User: What is the target, and where is its site?

Advisor: It is an archaeal protein with an ArsR-type helix-turn-helix domain. The site spans helices and neighbouring strands and loops, with exposed aromatic side chains and many lysines and arginines. All structures and outcomes here are computed, and none rests on a binding measurement.

User: The target sequence is MAIIGSAKKELLEAIGREPSHGYELSERVGISKSSVYDHLGDLFESDLVKFKKRGRRKVYELTDKGEKLLEALE

The starting antibody Fv is VH: QVQLLESGAVLARPGTSVKISCKASGFTFTSDSMHWVKQRPGQGLEWIGGNEPDDGDPMYDPKFQGRVTITADTSTSTVFMELSSLRSEDTAVYYCAREGFAGLPYWGQGTLVTVSS VL: DIQMTQSPSSLSASVGDRVTITCKASQDIDDLLSWYQQKPEKAPKSLIYYAKRLADGVPSRFSGSGSGTDYTLTISSLQPEDFATYYCLQDYTLPYTFGGGTKVEIK

Modelled complex:
């Protein structure tokens, strides 16, 4: 496991506490919306997060792999 | 690599139904959204609806609500679109597409449906 | 539902020209806008997602910009293979909606 950046770790922790829309994560983690989507893109490519639709919008959740990674970091 | 292979062209009469398919490969079919997009000859792209194969709860554009049914078979990694009460304006190419992190990065080759009397 | 107004509907340009295409959303779509290129009898091809991120394999002469309701696709120096129809799509909220398209033709 390479060292995961603090923003990505904070996003994983936030999503793990509660599945969220991308814009909500910006406020919860305290970084710009552009940075949130950069990190989510990387996390999605690494199979650490997934999405599903809740109502009409995407909501991001941890994958099993993402949950296990977060456990290992704690 | 992600590939989406659609079923062959269909010729149908008005008032009948058509069911077309889109077989996916190169990814796990349990966590992604699949969508259908209509394009009439010489016209633009029009979103019809989508399905999340895990949850099985499709969402449709209101103008197709009641005539379109999107289903999935995860054992064969295939999504289906059935369009009923066919009209001449349903003559179009129908694309399946897979939603990525954002947008629709993966597209099938399109299925031509021709509705004629 | 979100309306996407794309302009112009068509344009004529020469190889080497700078081309700009705009999409305006009827409400803020939080940069969840993508751009597609479509050539005759072919499926659309993804160019840009999340307003400004290049899809894999897309040449750097393509760029996306904008925020809120106003978005722009730019081709910095038009090449012969860029003559096609371009569409935007908002994937902020269902139902997803495309712009009306912009046909880019050889002058």
């Amino acid at each position: 496991m390479a060292i995961i950046g603090s923003a990505k770790k904070e996003l994983l922790e936030a999503i793990g506490r509660e599945p969220s829309h991308g814009y909500e994560l910006s406020e919860r983690v305290g970084i710009s919306k552009s940075s949130v989507y950069d990190h989510l893109g990387d996390l999605f490519e690494s199979d650490l997060v997934k999405f599903k639709k809740r109502g009409r919008r995407k909501v991001y959740e941890l994958t099993d792999k993402g949950e296990k990674l977060l456990e290992a970091l704690e | 690599q992600v590939q989406l292979l659609e079923s062959g062209a269909v010729l149908a009469r008005p008032g009948t139904s058509v069911k077309i398919s889109c077989k996916a490969s190169g990814f796990t079919f349990t966590s992604d959204s699949m969508h259908w997009v209509k394009q009439r000859p010489g016209q633009g792209l029009e979103w019809i609806g989508g399905n999340e194969p895990d949850d099985g709860d499709p969402m449709y554009d209101p103008k197709f609500q009641g005539r379109v049914t999107i289903t999935a078979d995860t054992s064969t990694s295939t999504v289906f679109m059935e369009l009923s009460s066919l009209r001449s304006e349903d003559t179009a190419v129908y694309y399946c597409a897979r939603e990525g992190f954002a947008g629709l990065p993966y597209w099938g080759q399109g299925t031509l449906v021709t509705v004629s009397s | 539902d979100i309306q996407m107004t794309q302009s112009p509907s068509s344009l004529s340009a020469s190889v080497g020209d700078r081309v700009t295409i705009t999409c305006k959303a009827s409400q803020d779509i939080d940069d969840l806008l993508s751009w597609y290129q479509q050539k005759p009898e072919k499926a659309p091809k993804s160019l840009i997602y999340y307003a400004k991120r290049l899809a894999d394999g897309v040449p750097s002469r393509f760029s996306g910009s904008g925020s809120g309701t106003d978005y722009t696709l730019t081709i910095s120096s038009l090449q012969p293979e860029d003559f096609a129809t371009y569409y935007c799509l908002q994937d902020y909220t269902l139902p997803y909606t495309f712009g009306g398209g912009t046909k880019v033709e050889i002058k």

How are residues named?

Advisor: Numbering is sequential along each chain. Antibody residues are marked heavy-chain or light-chain, and unmarked ones belong to the target. Each round is compared with the working design, the best so far.

User: What happens with light-chain Asp30Gly, Tyr92Phe and Leu94Phe? The old residues respectively pair with Lys33, hydrogen-bond to Arg57, and rest against Lys53 and Arg56.

Advisor: Predicted binding is reduced, so the starting design stays. No reliable pose emerges, leaving the cause uncertain, although glycine cannot keep the salt bridge.

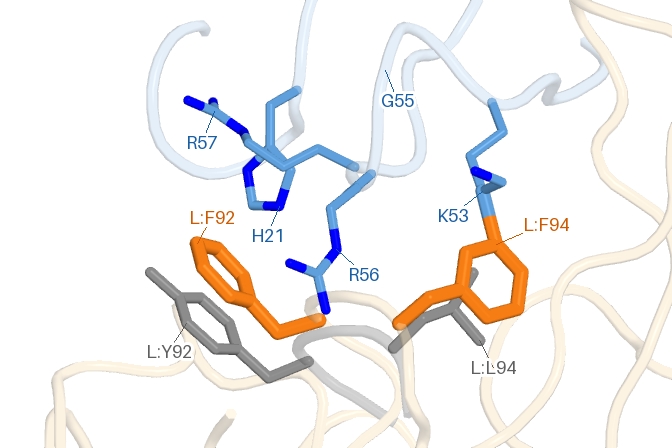
Light-chain Leu94Phe and Tyr92Phe near Lys53, Arg56 and Arg57, with old side chains gray, new ones orange and target residues blue. Dashes in these pictures mark polar contacts in a single prediction; the text counts only contacts that most of the models share.

User: And heavy-chain Ser31Asn, Phe101Pro and Ala102Asn? The serine grazes Phe51, the alanine grazes Lys58, and the phenylalanine lies against Tyr37, Leu40, Gly41, Phe44 and Tyr60.

Advisor: These are predicted to boost binding greatly, and all enter the working design. Heavy-chain Asn31 hydrogen-bonds to Asp47, and heavy-chain Asn102 to the Tyr37 backbone. The proline keeps the hydrophobic contacts except Tyr37. New hydrogen bonds and a stiffer CDR-H3 may both contribute.

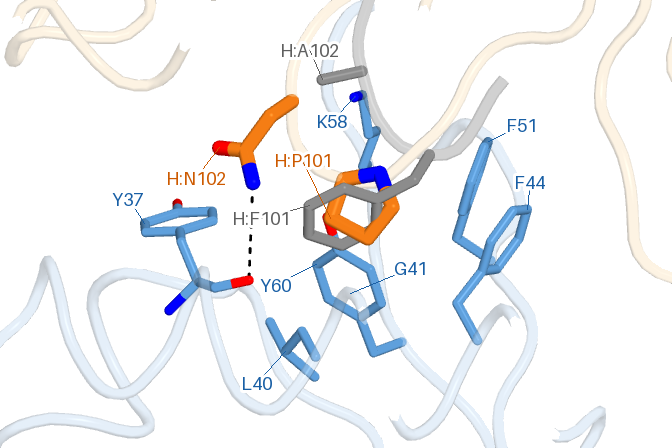
Heavy-chain Phe101Pro and Ala102Asn beside Tyr37, Phe44 and Tyr60.

User: What about light-chain Leu94Glu and Tyr96Gln? The leucine meets Lys53 and shares a backbone hydrogen bond with Arg56; the tyrosine skims Lys53 and Lys58.

Advisor: The modelled interaction gets much weaker. The glutamate pairs with Lys53, but the glutamine has no stable partner, the pose moves and the Arg56 bonds vanish. One salt bridge apparently cannot compensate.

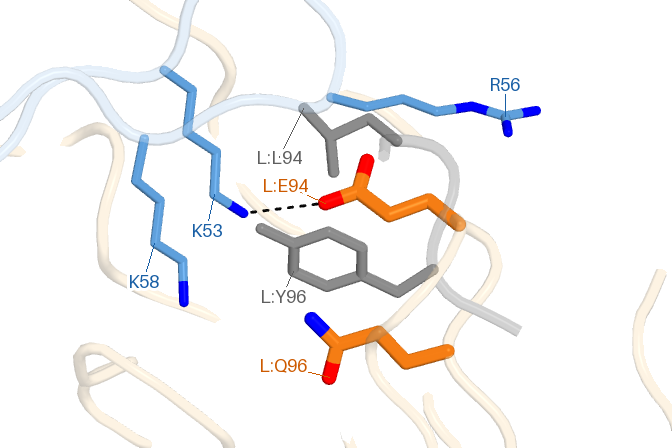
Light-chain Leu94Glu and Tyr96Gln near Lys53, Arg56 and Lys58.

User: How do light-chain Leu32Met and Leu94Val fare? The first leucine touches Tyr37, the second Lys53 and Arg56.

Advisor: Predicted binding is sharply reduced. Methionine still meets Tyr37, and valine keeps Arg56 while giving up Lys53. Such small contact changes do not explain the drop.

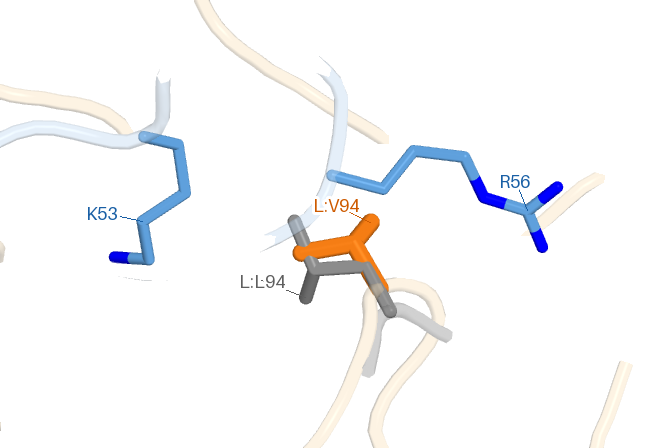
Light-chain Leu94Val beside Lys53 and Arg56.

User: Suppose light-chain Leu32Met, at that Tyr37 contact, comes with heavy-chain Gly100Val, where the glycine backbone bonds to Lys58?

Advisor: Predicted binding is essentially unchanged, so neither is kept. Methionine retains Tyr37, while valine reaches Phe44 but loses the Lys58 bond, perhaps an even trade.

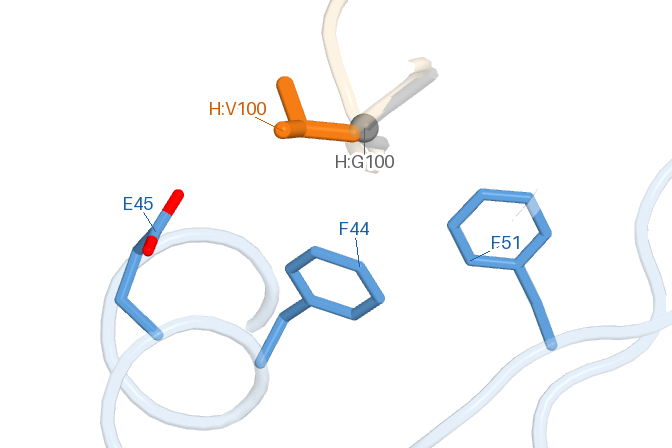
Heavy-chain Gly100Val near Phe44, Glu45 and Phe51.

User: What of heavy-chain Asn31Asp and light-chain Leu32Tyr? The asparagine engages Asp47 and Lys50, and the leucine Tyr37.

Advisor: The pair is predicted to destabilize the complex severely, and no dependable pose is found. Repulsion between the new aspartate and Asp47 is plausible, as is crowding by tyrosine.

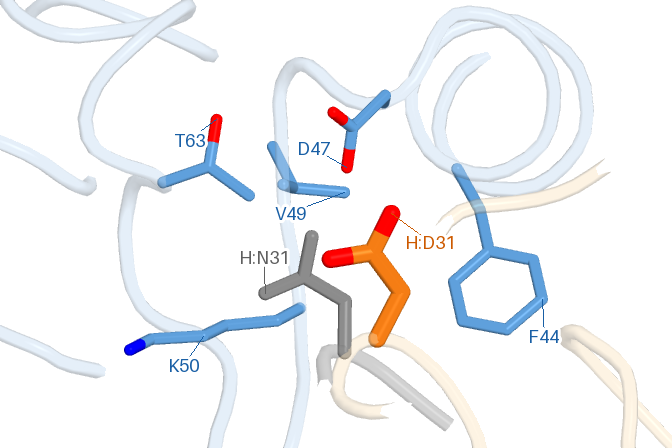
Heavy-chain Asn31Asp, laid onto the earlier pose, near Asp47 and Lys50.

User: Next are heavy-chain Asn31Tyr and Asp54Pro with light-chain Leu94Met. The asparagine bonds to Asp47, the aspartate pairs with Lys50 and Lys52, and the leucine holds Lys53 and Arg56. What follows?

Advisor: Predicted binding is greatly reduced. The antibody shifts, the tyrosine finds no lasting contact, and proline and methionine merely brush Lys53. Losing several polar anchors together is the likely cause.

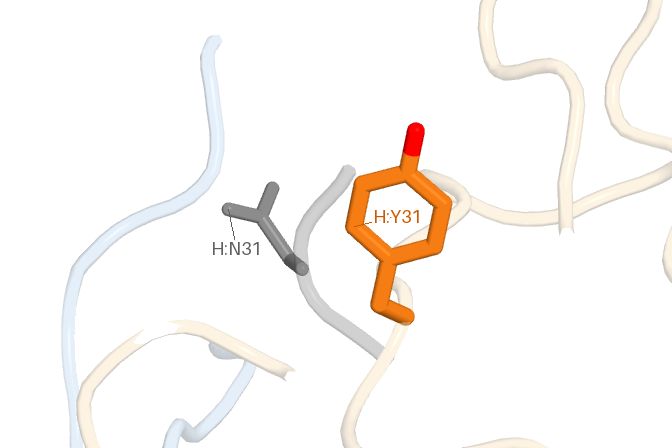
Heavy-chain Asn31Tyr, with the old binder laid onto the new pose and no target residue near enough to draw.

User: And heavy-chain Thr28Ser and Arg98Lys with light-chain Thr93Ser? The first threonine has no regular partner, the arginine engages Phe44 and Glu45, and the second threonine meets Arg57 and the Arg56 backbone.

Advisor: Though conservative, they are predicted to diminish binding strongly. All the new side chains make only glancing contact, and the Glu45 salt bridge disappears. Shape and reach seem to matter beyond charge or polarity.

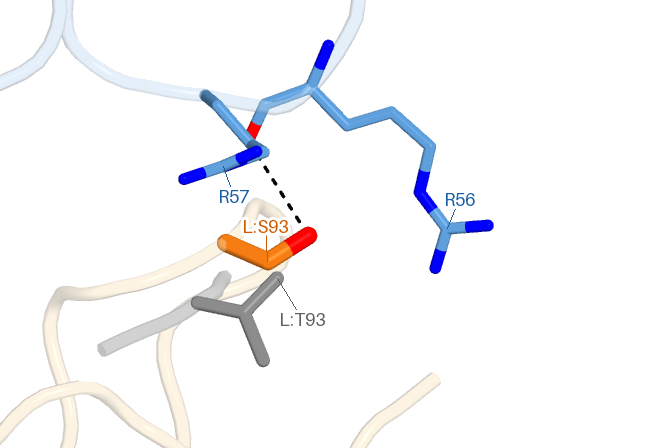
Light-chain Thr93Ser beside Arg56 and Arg57.

User: What do light-chain Tyr49Arg and Leu94Arg do? The tyrosine hydrogen-bonds to Asp38, and the leucine sits against Lys53 and Arg56.

Advisor: They make the modelled interaction far weaker. In an altered pose, light-chain Arg49 pairs with Glu45, but light-chain Arg94 lies near Lys53, where like charges probably repel.

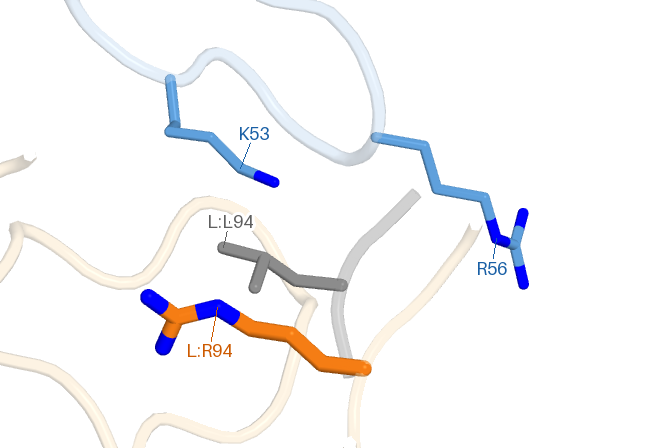
Light-chain Leu94Arg near Lys53 and Arg56.

User: How about heavy-chain Asn102Phe and light-chain Tyr92Asp, whose old side chains bond to the Tyr37 backbone and Arg57 respectively?

Advisor: A large loss of binding is predicted. Phenylalanine meets Tyr37 and aspartate pairs with Arg56, but both original hydrogen bonds go. Heavy-chain Pro101 also leaves Leu40 and Tyr60, suggesting CDR-H3 is unseated.

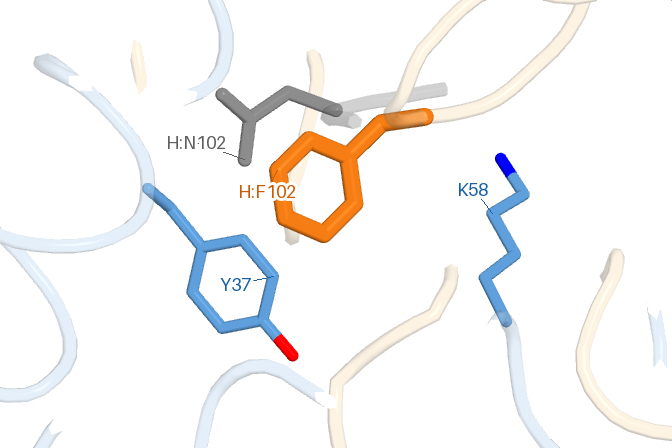
Heavy-chain Asn102Phe near Tyr37 and Lys58.

User: Consider heavy-chain Asp54Glu, Gly100Tyr and Pro101Tyr. The aspartate pairs with Lys50 and Lys52, the glycine bonds to Lys58, and the proline nestles among Leu40, Gly41, Phe44 and Tyr60. What results?

Advisor: These are predicted to destabilize the complex substantially. Glutamate loses the salt bridges. Both tyrosines touch Phe44, but their positions give up Leu40, Tyr60 and Lys58, so adjacent rings may be too bulky.

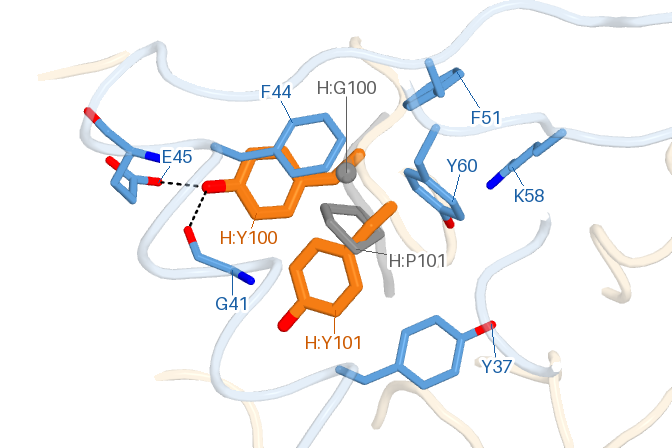
Heavy-chain Pro101Tyr and Gly100Tyr near Gly41, Phe44 and Tyr60.

User: And heavy-chain Asn31Ser and Glu52Asp with light-chain Thr93Asp? The old residues bond to Asp47, Lys53 and the Arg56 backbone, in that order.

Advisor: Predicted binding is heavily reduced, with no trustworthy pose to show why. The shorter heavy-chain side chains might fall short of their partners.

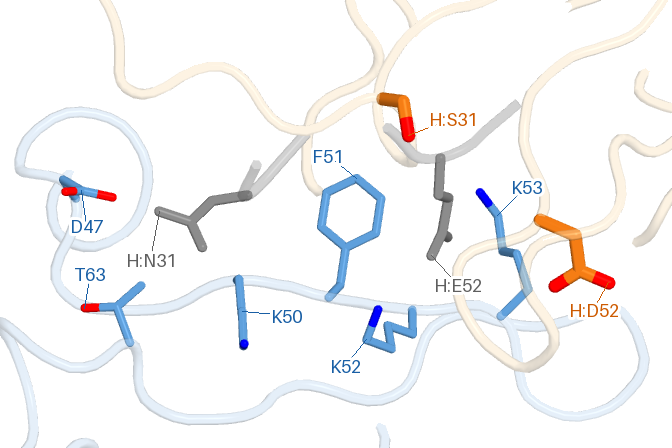
Heavy-chain Asn31Ser and Glu52Asp, laid onto the earlier pose, near Asp47, Lys50 and Lys53.

User: What if heavy-chain Gly100Val joins light-chain Tyr92Phe and Leu94Val? The glycine bonds to Lys58, the tyrosine to Arg57, and the leucine meets Lys53 and Arg56.

Advisor: Predicted binding is improved, and all three join the working design. Heavy-chain Val100 adds Phe44 while keeping the Lys58 bond. Light-chain Phe92 still lies against Arg57, and light-chain Val94 preserves the leucine's contacts. Better hydrophobic packing may be responsible. Each replacement appeared earlier in an unchanged or weaker variant, so the combination seems to matter.

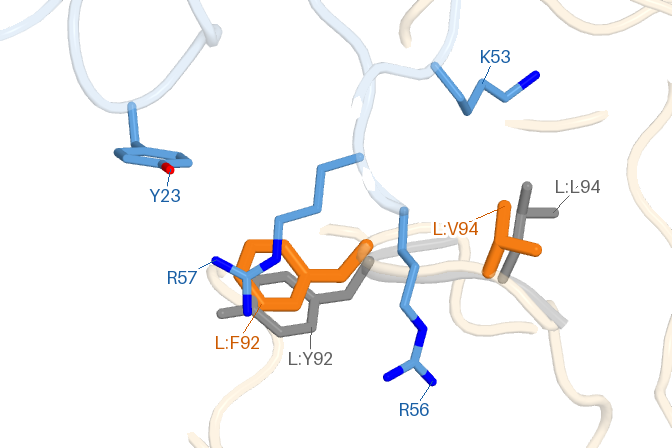
Light-chain Leu94Val and Tyr92Phe beside Lys53, Arg56 and Arg57.

User: What comes of light-chain Arg53Leu, Asp91Thr and Val94Gln? The arginine pairs with Asp38, the aspartate with Lys58, and the valine contacts Lys53 and Arg56.

Advisor: The modelled interaction gets considerably weaker. Glutamine keeps the backbone bonds to Arg56, but leucine and threonine scarcely reach the target. The broken salt bridges are the likeliest explanation.

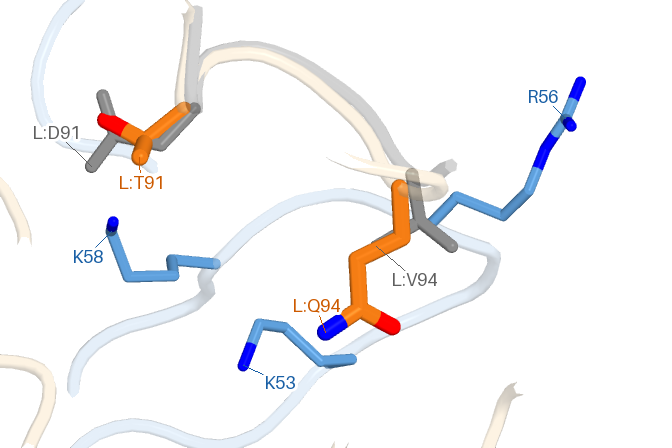
Light-chain Val94Gln and Asp91Thr near Lys53, Arg56 and Lys58.

User: And heavy-chain Asp32Ser with light-chain Tyr50Phe? The aspartate only brushes Phe44, while the tyrosine covers Lys33, Ser34 and Tyr37.

Advisor: The pair is predicted to stabilize the complex, and both enter the working design. Serine makes no persistent contact and phenylalanine keeps the same partners, so their contacts do not explain the gain. Heavy-chain Thr28 now bonds to Asp47, and removing a charge near that acidic patch may help.

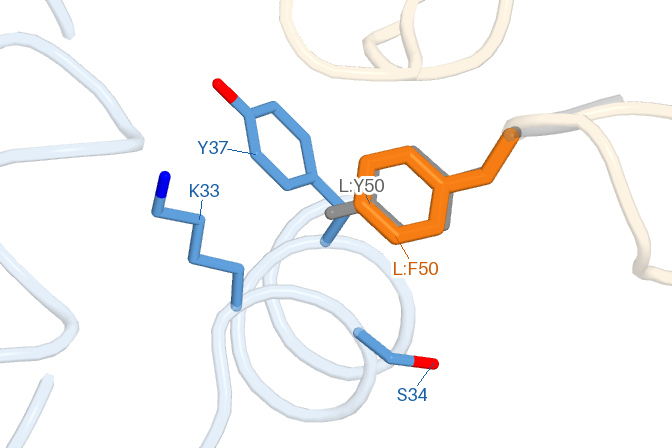
Light-chain Tyr50Phe against Lys33, Ser34 and Tyr37.

User: What about heavy-chain Glu52Arg and Val100Leu with light-chain Val94Glu? The glutamate pairs with Lys53, the heavy-chain valine touches Phe44, and the light-chain valine holds Arg56.

Advisor: They are predicted to diminish binding markedly. Leucine keeps Phe44 and the new glutamate pairs with Lys53, but the arginine replaces a salt bridge with positive charge among lysines. That probably costs, as may the lost pairing of heavy-chain Asp54 with Lys50.

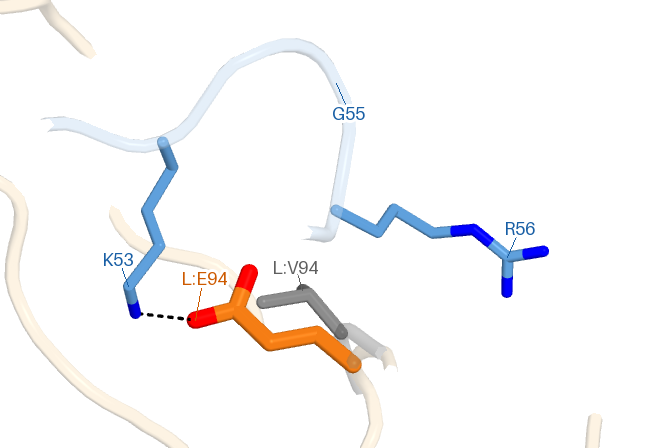
Light-chain Val94Glu near Lys53, Gly55 and Arg56.

User: Which design is best overall?

Advisor: The working design from round fifteen, whose predicted binding is greatly improved over the start, with a confidently modelled interface. It carries heavy-chain Ser31Asn, Asp32Ser, Gly100Val, Phe101Pro and Ala102Asn, plus light-chain Tyr50Phe, Tyr92Phe and Leu94Val.

Its sequence is VH: QVQLLESGAVLARPGTSVKISCKASGFTFTNSSMHWVKQRPGQGLEWIGGNEPDDGDPMYDPKFQGRVTITADTSTSTVFMELSSLRSEDTAVYYCAREVPNGLPYWGQGTLVTVSS VL: DIQMTQSPSSLSASVGDRVTITCKASQDIDDLLSWYQQKPEKAPKSLIYFAKRLADGVPSRFSGSGSGTDYTLTISSLQPEDFATYYCLQDFTVPYTFGGGTKVEIK

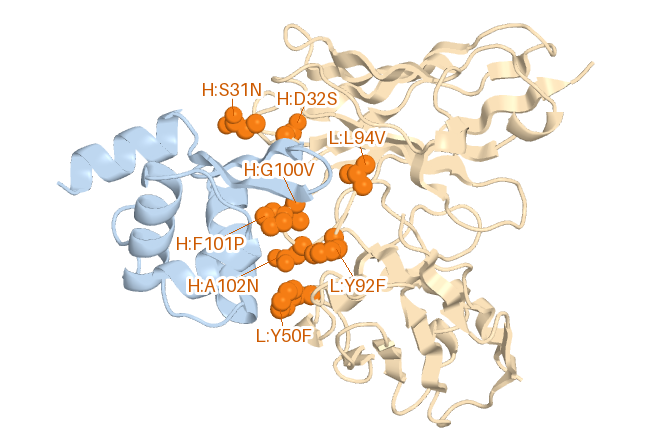
The final complex, with the target pale blue, the binder pale orange and side chains that differ from the start as orange spheres.

User: What does this target want from a binder?

Advisor: Replacements came in groups, so individual preferences are inferred. The predictions favor compact heavy-chain Val100 and Pro101 on the hydrophobic patch around Phe44, with hydrogen-bonding heavy-chain Asn31 and Asn102 facing Asp47 and the Tyr37 backbone.

They favor acids opposite the lysines: heavy-chain Glu52, Asp54 and Glu99, and light-chain Asp30 and Asp91. Heavy-chain Arg98 and light-chain Arg53 answer Glu45 and Asp38. Light-chain Phe50 and Phe92 supply aromatic packing, while light-chain Thr93 and Val94 hold Arg56.

The predictions disfavor paired bulky rings at heavy-chain 100 and 101, charge at light-chain 94, replacing heavy-chain Asn31, and disturbing established salt bridges, even with a side chain of the same charge.